Scientist: A phenylalanine on a target helix sits among four side chains of a 92-residue minibinder. The target is the beta-ketoacyl synthase N-terminal domain-containing protein from Kribbella sandramycini, possibly just one domain of it.

The target sequence is: MIEVHDLIVLAEGRWPEPGDDVPPGVPGFIGSAFSPLAAAAAGRCLERTPEAAGATGIVLETAGDRDSATQVAELVAAGKRVGPLWFFQSVPNSIAGWIAARWDLRGPVVCVTDGGTDEAALLIGDGDADRVLIVQVEADQAFARIVTAGDEL

The starting binder is: KRKKRVSLSFLKYLLAFVKSSGDDTESIAEFIEDLEELISSATEEDVDAEKFIEILRKFLSKPPETEFGRELSKVLSPILKMLETFPFINFV

Predicted structure:
């Protein structure tokens, strides 16, 4: 294994960028802006990325759609109905997996609350991925970078 | 080498959600029992996903009996697919 602590950024994308409004909807993700923001930033970044052979992983760095998850838990505790689709979209791995499927990312799918750059470096250094798409999702914006191992940068 | 992981908190969240449905059909009851056993056997904050994968396969192998069961299958199927498709995935 090679210890990787310098990463090269191959492309970036964010939502919003100047001129943007609401991100496009994502089929099956209707409860919050979390998943649409993640997908919009990821898609923009990947569209700017040169094609390459090898495995591309994804690291979703976020505190999560915690408001959705808390609401599901509160409704459950109160004995109120919550549909399974609402449960599914409240799990951050759901949008990470959707992005991976949509853009054919065949590497690892990892969600973390912080340290996404460090996690990406570990995945690349361990040989689990050649490149990693790092998606950072906040309340009203998302930022995506695709990174690979640097030489001496 | 990384293993597929599922957090104990995610399993507890899924269990509470399924229990809240009030669905008491045999397939749902078995799924609940299997989840409870997996959770009770955990010694760490996350578990090897292989036991969870087996639980999902068992549940999804049976025809759903209720609307909740059909809807649950529709969301558990992509979860199983993610666990089977990616070389490493963590559920949190």
């Amino acid at each position: 294994m090679i210890e990787v602590h310098d990463l090269i950024v191959l492309a970036e994308g964010r939502w919003p960028e100047p001129g943007d409004d609401v991100p496009p909807g994502v089929p099956g993700f209707i409860g919050s802006a979390f998943s649409p923001l993640a997908a919009a930033a990821a898609g923009r970044c990947l569209e700017r990325t040169p094609e390459a052979a090898g495995a591309t992983g994804i690291v979703l760095e976020t505190a999560g759609d915690r408001d959705s998850a808390t609401q599901v838990a509160e409704l459950v505790a109160a004995g109120k109905r919550v549909g399974p689709l609402w449960f599914f979209q409240s799990v951050p791995n759901s949008i990470a997996g959707w992005i991976a499927a949509r853009w054919d990312l065949r590497g690892p799918v990892v969600c973390v609350t912080d340290g996404g750059t460090d996690e990406a470096a570990l995945l690349i250094g361990d040989g689990d991925a050649d490149r990693v798409l790092i998606v950072q999702v906040e309340a009203d914006q998302a930022f995506a970078r695709i990174v690979t191992a640097g030489d001496e940068l | 080498k990384r293993k597929k992981r599922v957090s104990l908190s995610f399993l507890k969240y899924l269990l509470a959600f399924v229990k809240s449905s009030g669905d008491d059909t045999e397939s749902i009851a078995e799924f609940i029992e299997d989840l409870e056993e997996l959770i009770s056997s955990a010694t760490e904050e996350d578990v090897d996903a292989e036991k969870f994968i087996e639980i999902l396969r068992k549940f999804l192998s049976k025809p759903p009996e209720t609307e909740f069961g059909r809807e649950l299958s529709k969301v558990l199927s992509p979860i199983l697919k993610m666990l089977e498709t990616f070389p490493f995935i963590n559920f949190v």

Colleague: That residue is the target's Phe87. All the structures and outcomes here are model predictions, untested by experiment.

Scientist: Do Leu14Thr, Phe88Leu and Asn90Asp make this a better binder?

Colleague: No, it is predicted to be worse, so the start remains the incumbent. Thr14 still meets target Phe87, while Leu88 trades target Val110 for Asp128. Asp90 loses target Val110 and a hydrogen bond to Cys111, and binder Arg2 loses two salt bridges. Aspartate lacks asparagine's side-chain donor, which may matter, but no change is isolated.

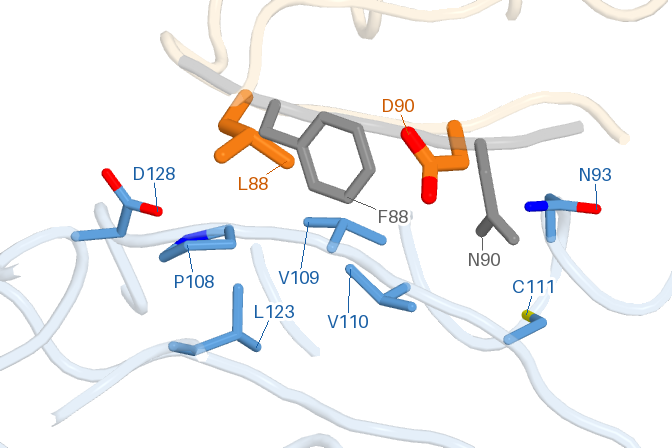
Phe88Leu and Asn90Asp near target Val110, Cys111 and Asp128, with old side chains gray, new ones orange and target residues blue. Here and below, any dashes link polar atoms that lie close in one sampled model; only those that persist from model to model count as bonds in the text.

Scientist: True or false: Tyr13Arg, Phe17Met and Phe88Tyr would boost affinity.

Colleague: True, predicted affinity rises sharply, and this becomes the incumbent. Tyr13's packing and hydrogen bond give way to an arginine that only grazes target Phe87 and Val91. Met17 keeps most of the old contacts, and Tyr88 keeps all. Binder Glu71 gains a salt bridge to target Arg81, and binder Val92 reaches target Pro92. These contacts don't readily explain so large a gain.

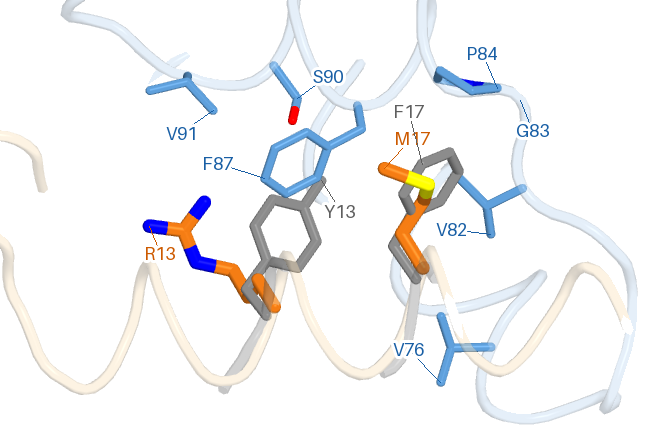
Phe17Met and Tyr13Arg near target Val82, Pro84, Phe87 and Ser90.

Scientist: Is binding diminished in the Phe91Ile variant?

Colleague: No, modelled binding is enhanced, and the change is kept. Phenylalanine touches target Val91 and Asn93; isoleucine touches only Asn93, which binder Met82 now also reaches. A smaller, beta-branched side chain may suit this strand and let its neighbours settle closer.

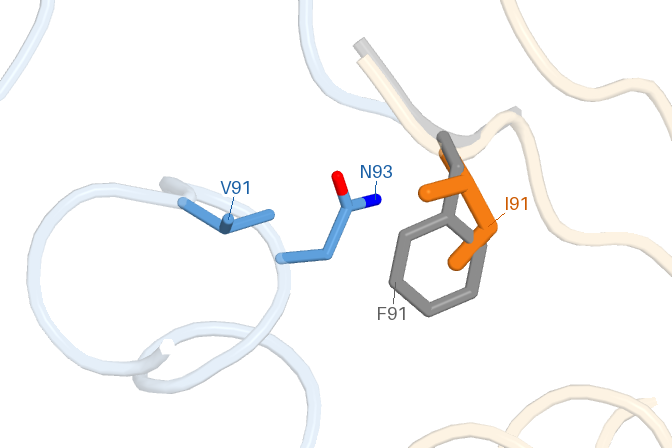
Phe91Ile beside target Val91 and Asn93.

Scientist: Does Glu71Asp improve the binder?

Colleague: No, the prediction is about the same, so the incumbent stays. The shorter acid on helix 4 still rests against target Pro84 but loses the salt bridge to Arg81, suggesting that this bridge contributes little.

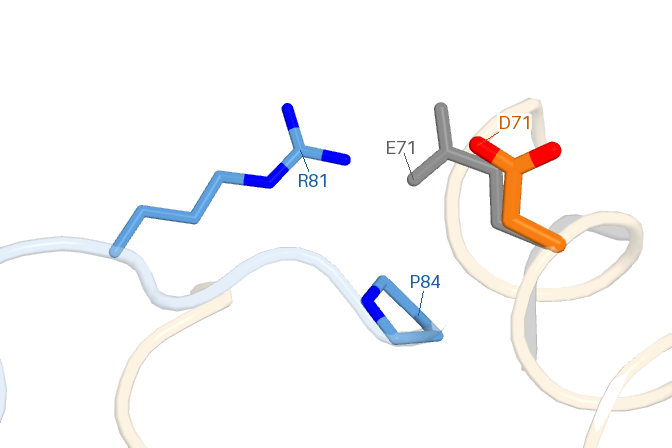
Glu71Asp beside target Arg81 and Pro84.

Scientist: True or false: Arg2His, Phe86Met and Tyr88Phe would raise affinity.

Colleague: False; computed affinity falls steeply, and the variant is dropped. Arg2, in a binder loop, pairs with target Glu119, Asp126 and Asp128, whereas the shorter, mostly neutral histidine only hydrogen-bonds to Asp128. Met86 keeps target Val109 but loses Ala100, and Phe88 preserves tyrosine's contacts. Lost charge pairing and thinner packing could both contribute.

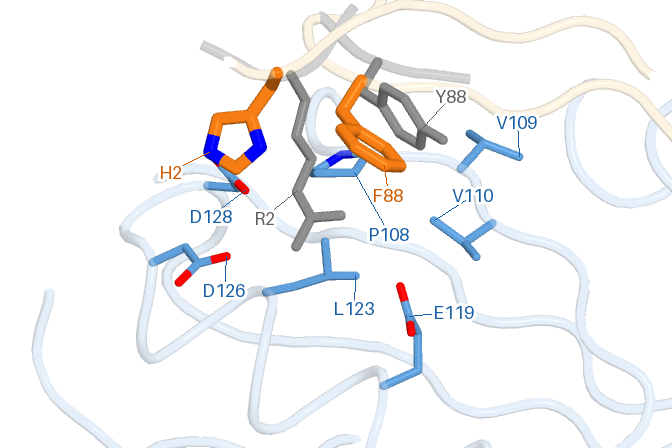
Tyr88Phe and Arg2His near target Pro108, Val110, Glu119, Asp126 and Asp128.

Scientist: Is binding diminished with Arg13Trp?

Colleague: Yes, greatly, in the prediction, so arginine stays. Tryptophan lies against target Phe87 and Ser90, which arginine only brushes, so lost contact isn't the explanation. Perhaps this spot on helix 1 suits a flexible, charged side chain better than a hydrophobic one.

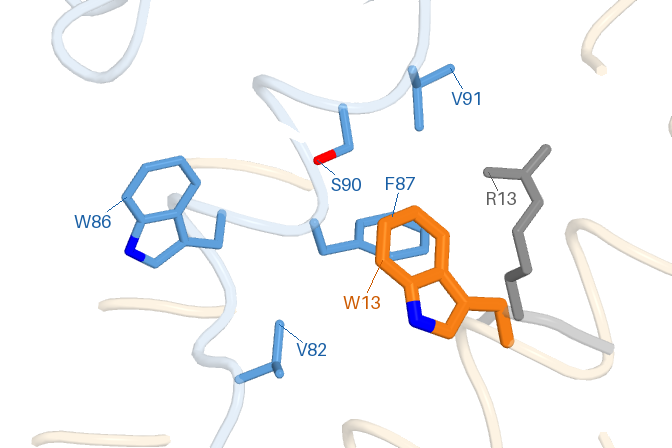
Arg13Trp near target Trp86, Phe87 and Ser90.

Scientist: Does Tyr88Leu make a better binder?

Colleague: No, it is predicted to be no different, and tyrosine stays. Leucine keeps target Pro108 and the backbone hydrogen bond with Val109, exchanging Val110 for Leu123 and Asp128. Binder Arg2 loses its bridges to target Glu119 and Asp126, while binder Lys3 gains one to Asp128. The gains may offset the losses.

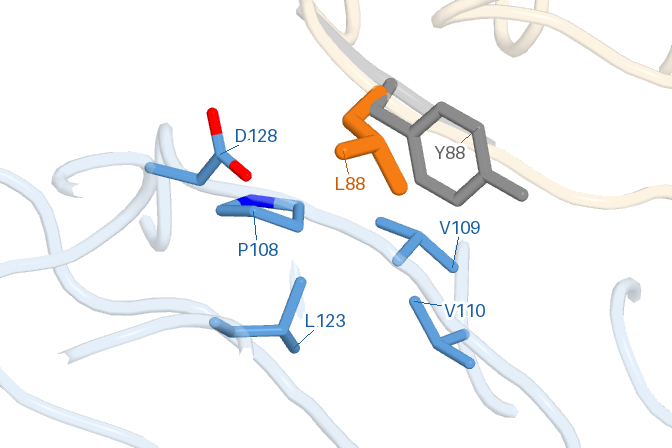
Tyr88Leu among target Pro108, Val110, Leu123 and Asp128.

Scientist: True or false: Glu71Ile would boost affinity.

Colleague: False; expected affinity stays level, and the incumbent holds. Isoleucine keeps target Pro84 but cannot pair with Arg81, while binder Ala16 and Val75 pick up target Val76 and Leu85, respectively. Again the bridge looks dispensable.

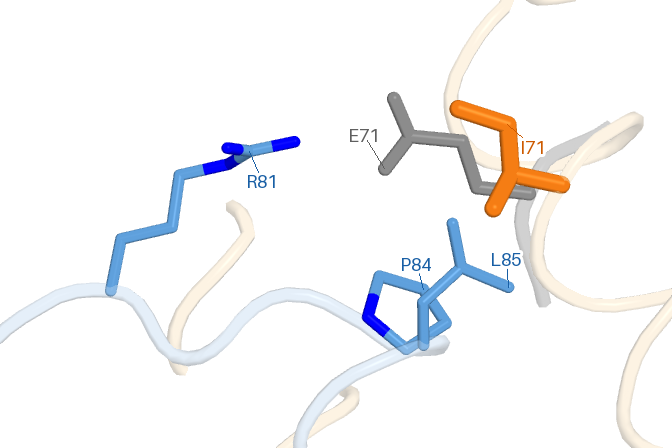
Glu71Ile near target Arg81, Pro84 and Leu85.

Scientist: Is binding diminished with Arg2Asn, Ala16Ile and Ser20Asp?

Colleague: Yes, predicted binding is diminished, so none is kept. Asn2 loses all of arginine's salt bridges, and Ile16 finds no lasting partner. Ser20 contacts target Arg81 and hydrogen-bonds to the Val82 backbone, but Asp20 only skims Arg81. Binder Met17 and Pro87 also lose packing, so the cost may be spread across the interface.

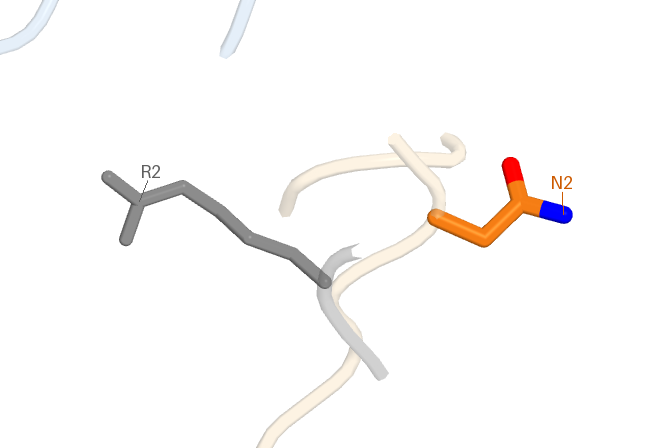
Arg2Asn, with the old binder laid onto the new pose and no target residue close enough to draw.

Scientist: Do Ala16Arg, Met17Phe and Phe68Tyr improve the binder?

Colleague: No, it comes out about the same in the model, leaving the incumbent in place. Arg16 makes no stable contact. Phe17 keeps target Val82 and Phe87 but loses Pro84, and Tyr68 shifts from target Pro84 to Arg81. This patch seems to tolerate some rearrangement.

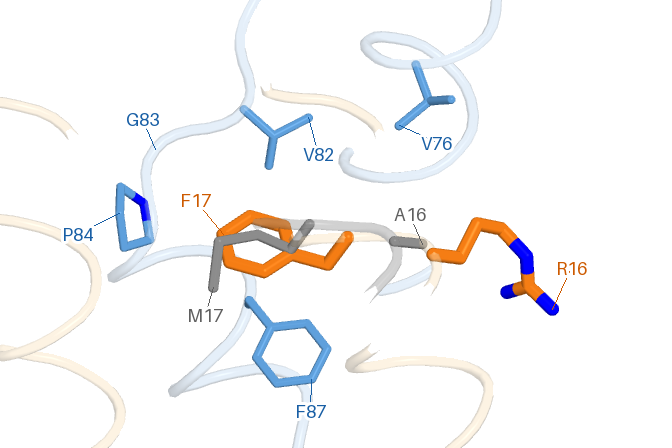
Met17Phe and Ala16Arg near target Val76, Val82, Pro84 and Phe87.

Scientist: True or false: Ser73Lys, Pro78Lys and Phe86Tyr would increase affinity.

Colleague: True, predicted affinity goes up, and all three carry forward. Lys73 has no steady target partner, Lys78 meets target Phe88 as proline does, and Tyr86 keeps target Ala100 and Val109. Binder Arg13 settles against target Phe87, and binder Leu72 against target Pro84. Target Arg81 loses its salt bridge but gains a hydrogen bond from binder Ser21's backbone. Removing proline may steady helix 4, though the credit can't be assigned.

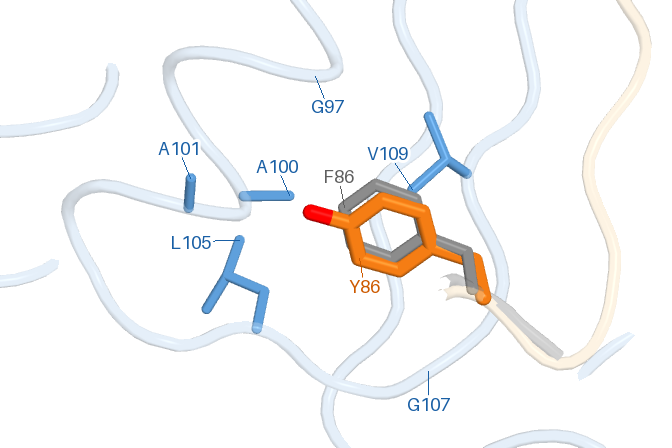
Phe86Tyr near target Ala100, Ala101 and Val109.

Scientist: Is binding diminished in the variant with Leu14Val, Met82Gln and Tyr88Arg?

Colleague: No, computed binding is about level, so the incumbent stays. Val14 still touches target Phe87. Gln82 replaces packing against target Phe88 and Asn93 with a hydrogen bond to Asn93's backbone. Arg88 pairs with target Asp126 and Asp128, but binder Arg2 loses those same partners, so one arginine may simply stand in for the other.

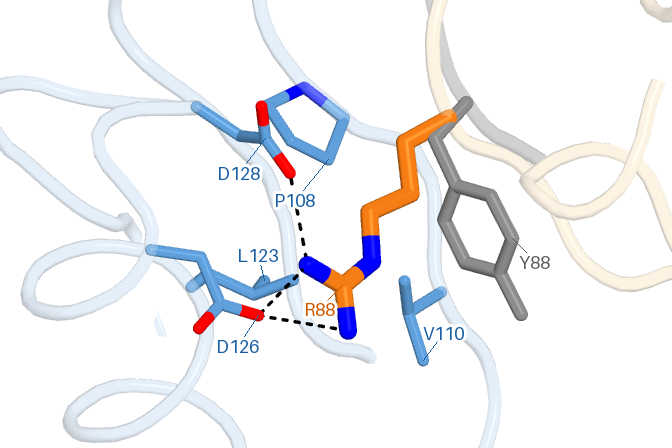
Tyr88Arg near target Pro108, Leu123, Asp126 and Asp128.

Scientist: Do Arg13Met, Met82Gln and Pro87Ile make a better binder?

Colleague: No, a far worse one by prediction, and it is discarded. Met13 leaves target Phe87 for Val72. Gln82 loses target Phe88 and only grazes the Asn93 region, while Ile87 gives up proline's hold on target Gly107 and Pro108. Loosening several patches together probably accounts for the drop.

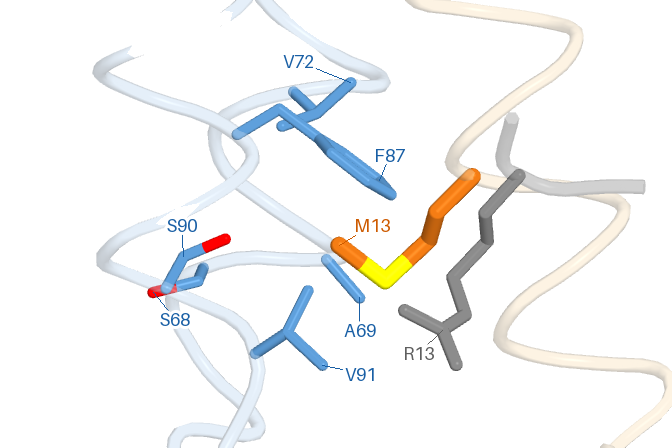
Arg13Met near target Val72, Phe87 and Ser90.

Scientist: True or false: Tyr88Gly would boost affinity.

Colleague: False; modelled affinity goes down, and tyrosine stays. Glycine loses the packing against target Pro108 and Val110 and the backbone hydrogen bond with Val109. Phenylalanine, leucine and arginine all keep that bond, so a substantial side chain probably helps hold the binder's strand in place.

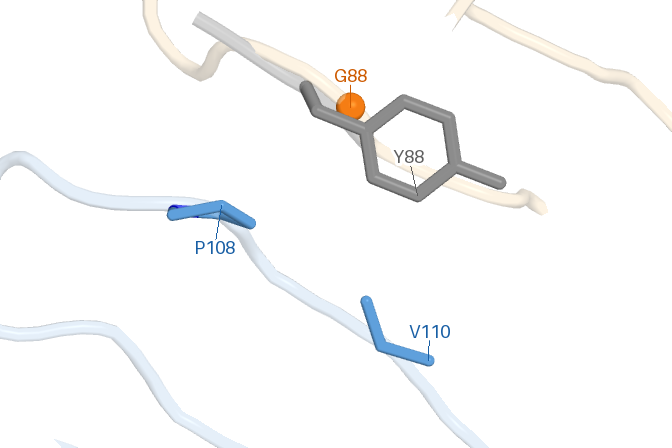
Tyr88Gly beside target Pro108 and Val110.

Scientist: Is binding diminished with Phe10Trp, Lys78Arg and Val92Met?

Colleague: Yes, predicted binding is greatly diminished, and the incumbent stands. Trp10 retains target Phe87 and Val91, and Arg78 retains target Phe88. Met92 moves to target Cys111, losing Pro92 and a backbone hydrogen bond to Asn93. Binder Ser21 and Met82 also lose contacts. The larger side chains may disturb a close fit, though their effects can't be separated.

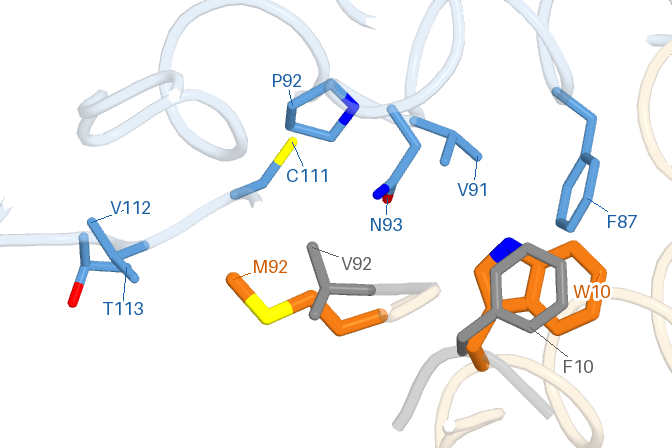
Val92Met and Phe10Trp near target Phe87, Pro92, Asn93 and Cys111.

Scientist: Which design is best overall?

Colleague: The one carrying Tyr13Arg, Phe17Met, Ser73Lys, Pro78Lys, Phe86Tyr, Phe88Tyr and Phe91Ile. It is predicted to bind far better than the start, with a confidently modelled interface.

Its sequence is: KRKKRVSLSFLKRLLAMVKSSGDDTESIAEFIEDLEELISSATEEDVDAEKFIEILRKFLSKPPETEFGRELKKVLSKILKMLETYPYINIV

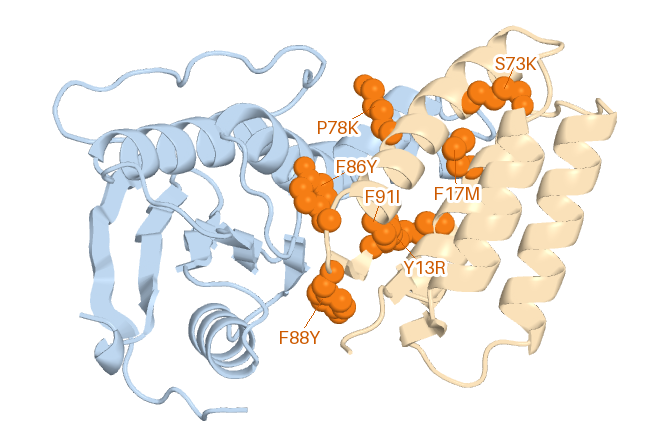
The final complex, with the target pale blue, the binder pale orange and side chains that differ from the start as orange spheres.

Scientist: What does this target want from a binder?

Colleague: The predictions favor hydrophobic cover over the target's helical patch. Binder Phe10, Leu14 and Met17 surround target Phe87, while binder Phe68, Leu72, Val75, Ile79 and Met82 cover target Pro84 and Phe88. They also favor a strand paired with target Val109, led in by an aromatic at binder position 86 and proline at 87. It continues with a substantial side chain at 88, where tyrosine and leucine fare alike, then Ile89, Asn90, isoleucine rather than phenylalanine at 91, and Val92. Arginine is favored at binder position 13, as is a positive charge near target Asp126 and Asp128, supplied here by Arg2. Binder position 71 needs no salt bridge.

The clearest things to avoid in the binder are tryptophan at 13 and glycine at 88. Replacing Arg2, Pro87, Asn90 or Val92 also looks risky, though that evidence comes only from combined changes.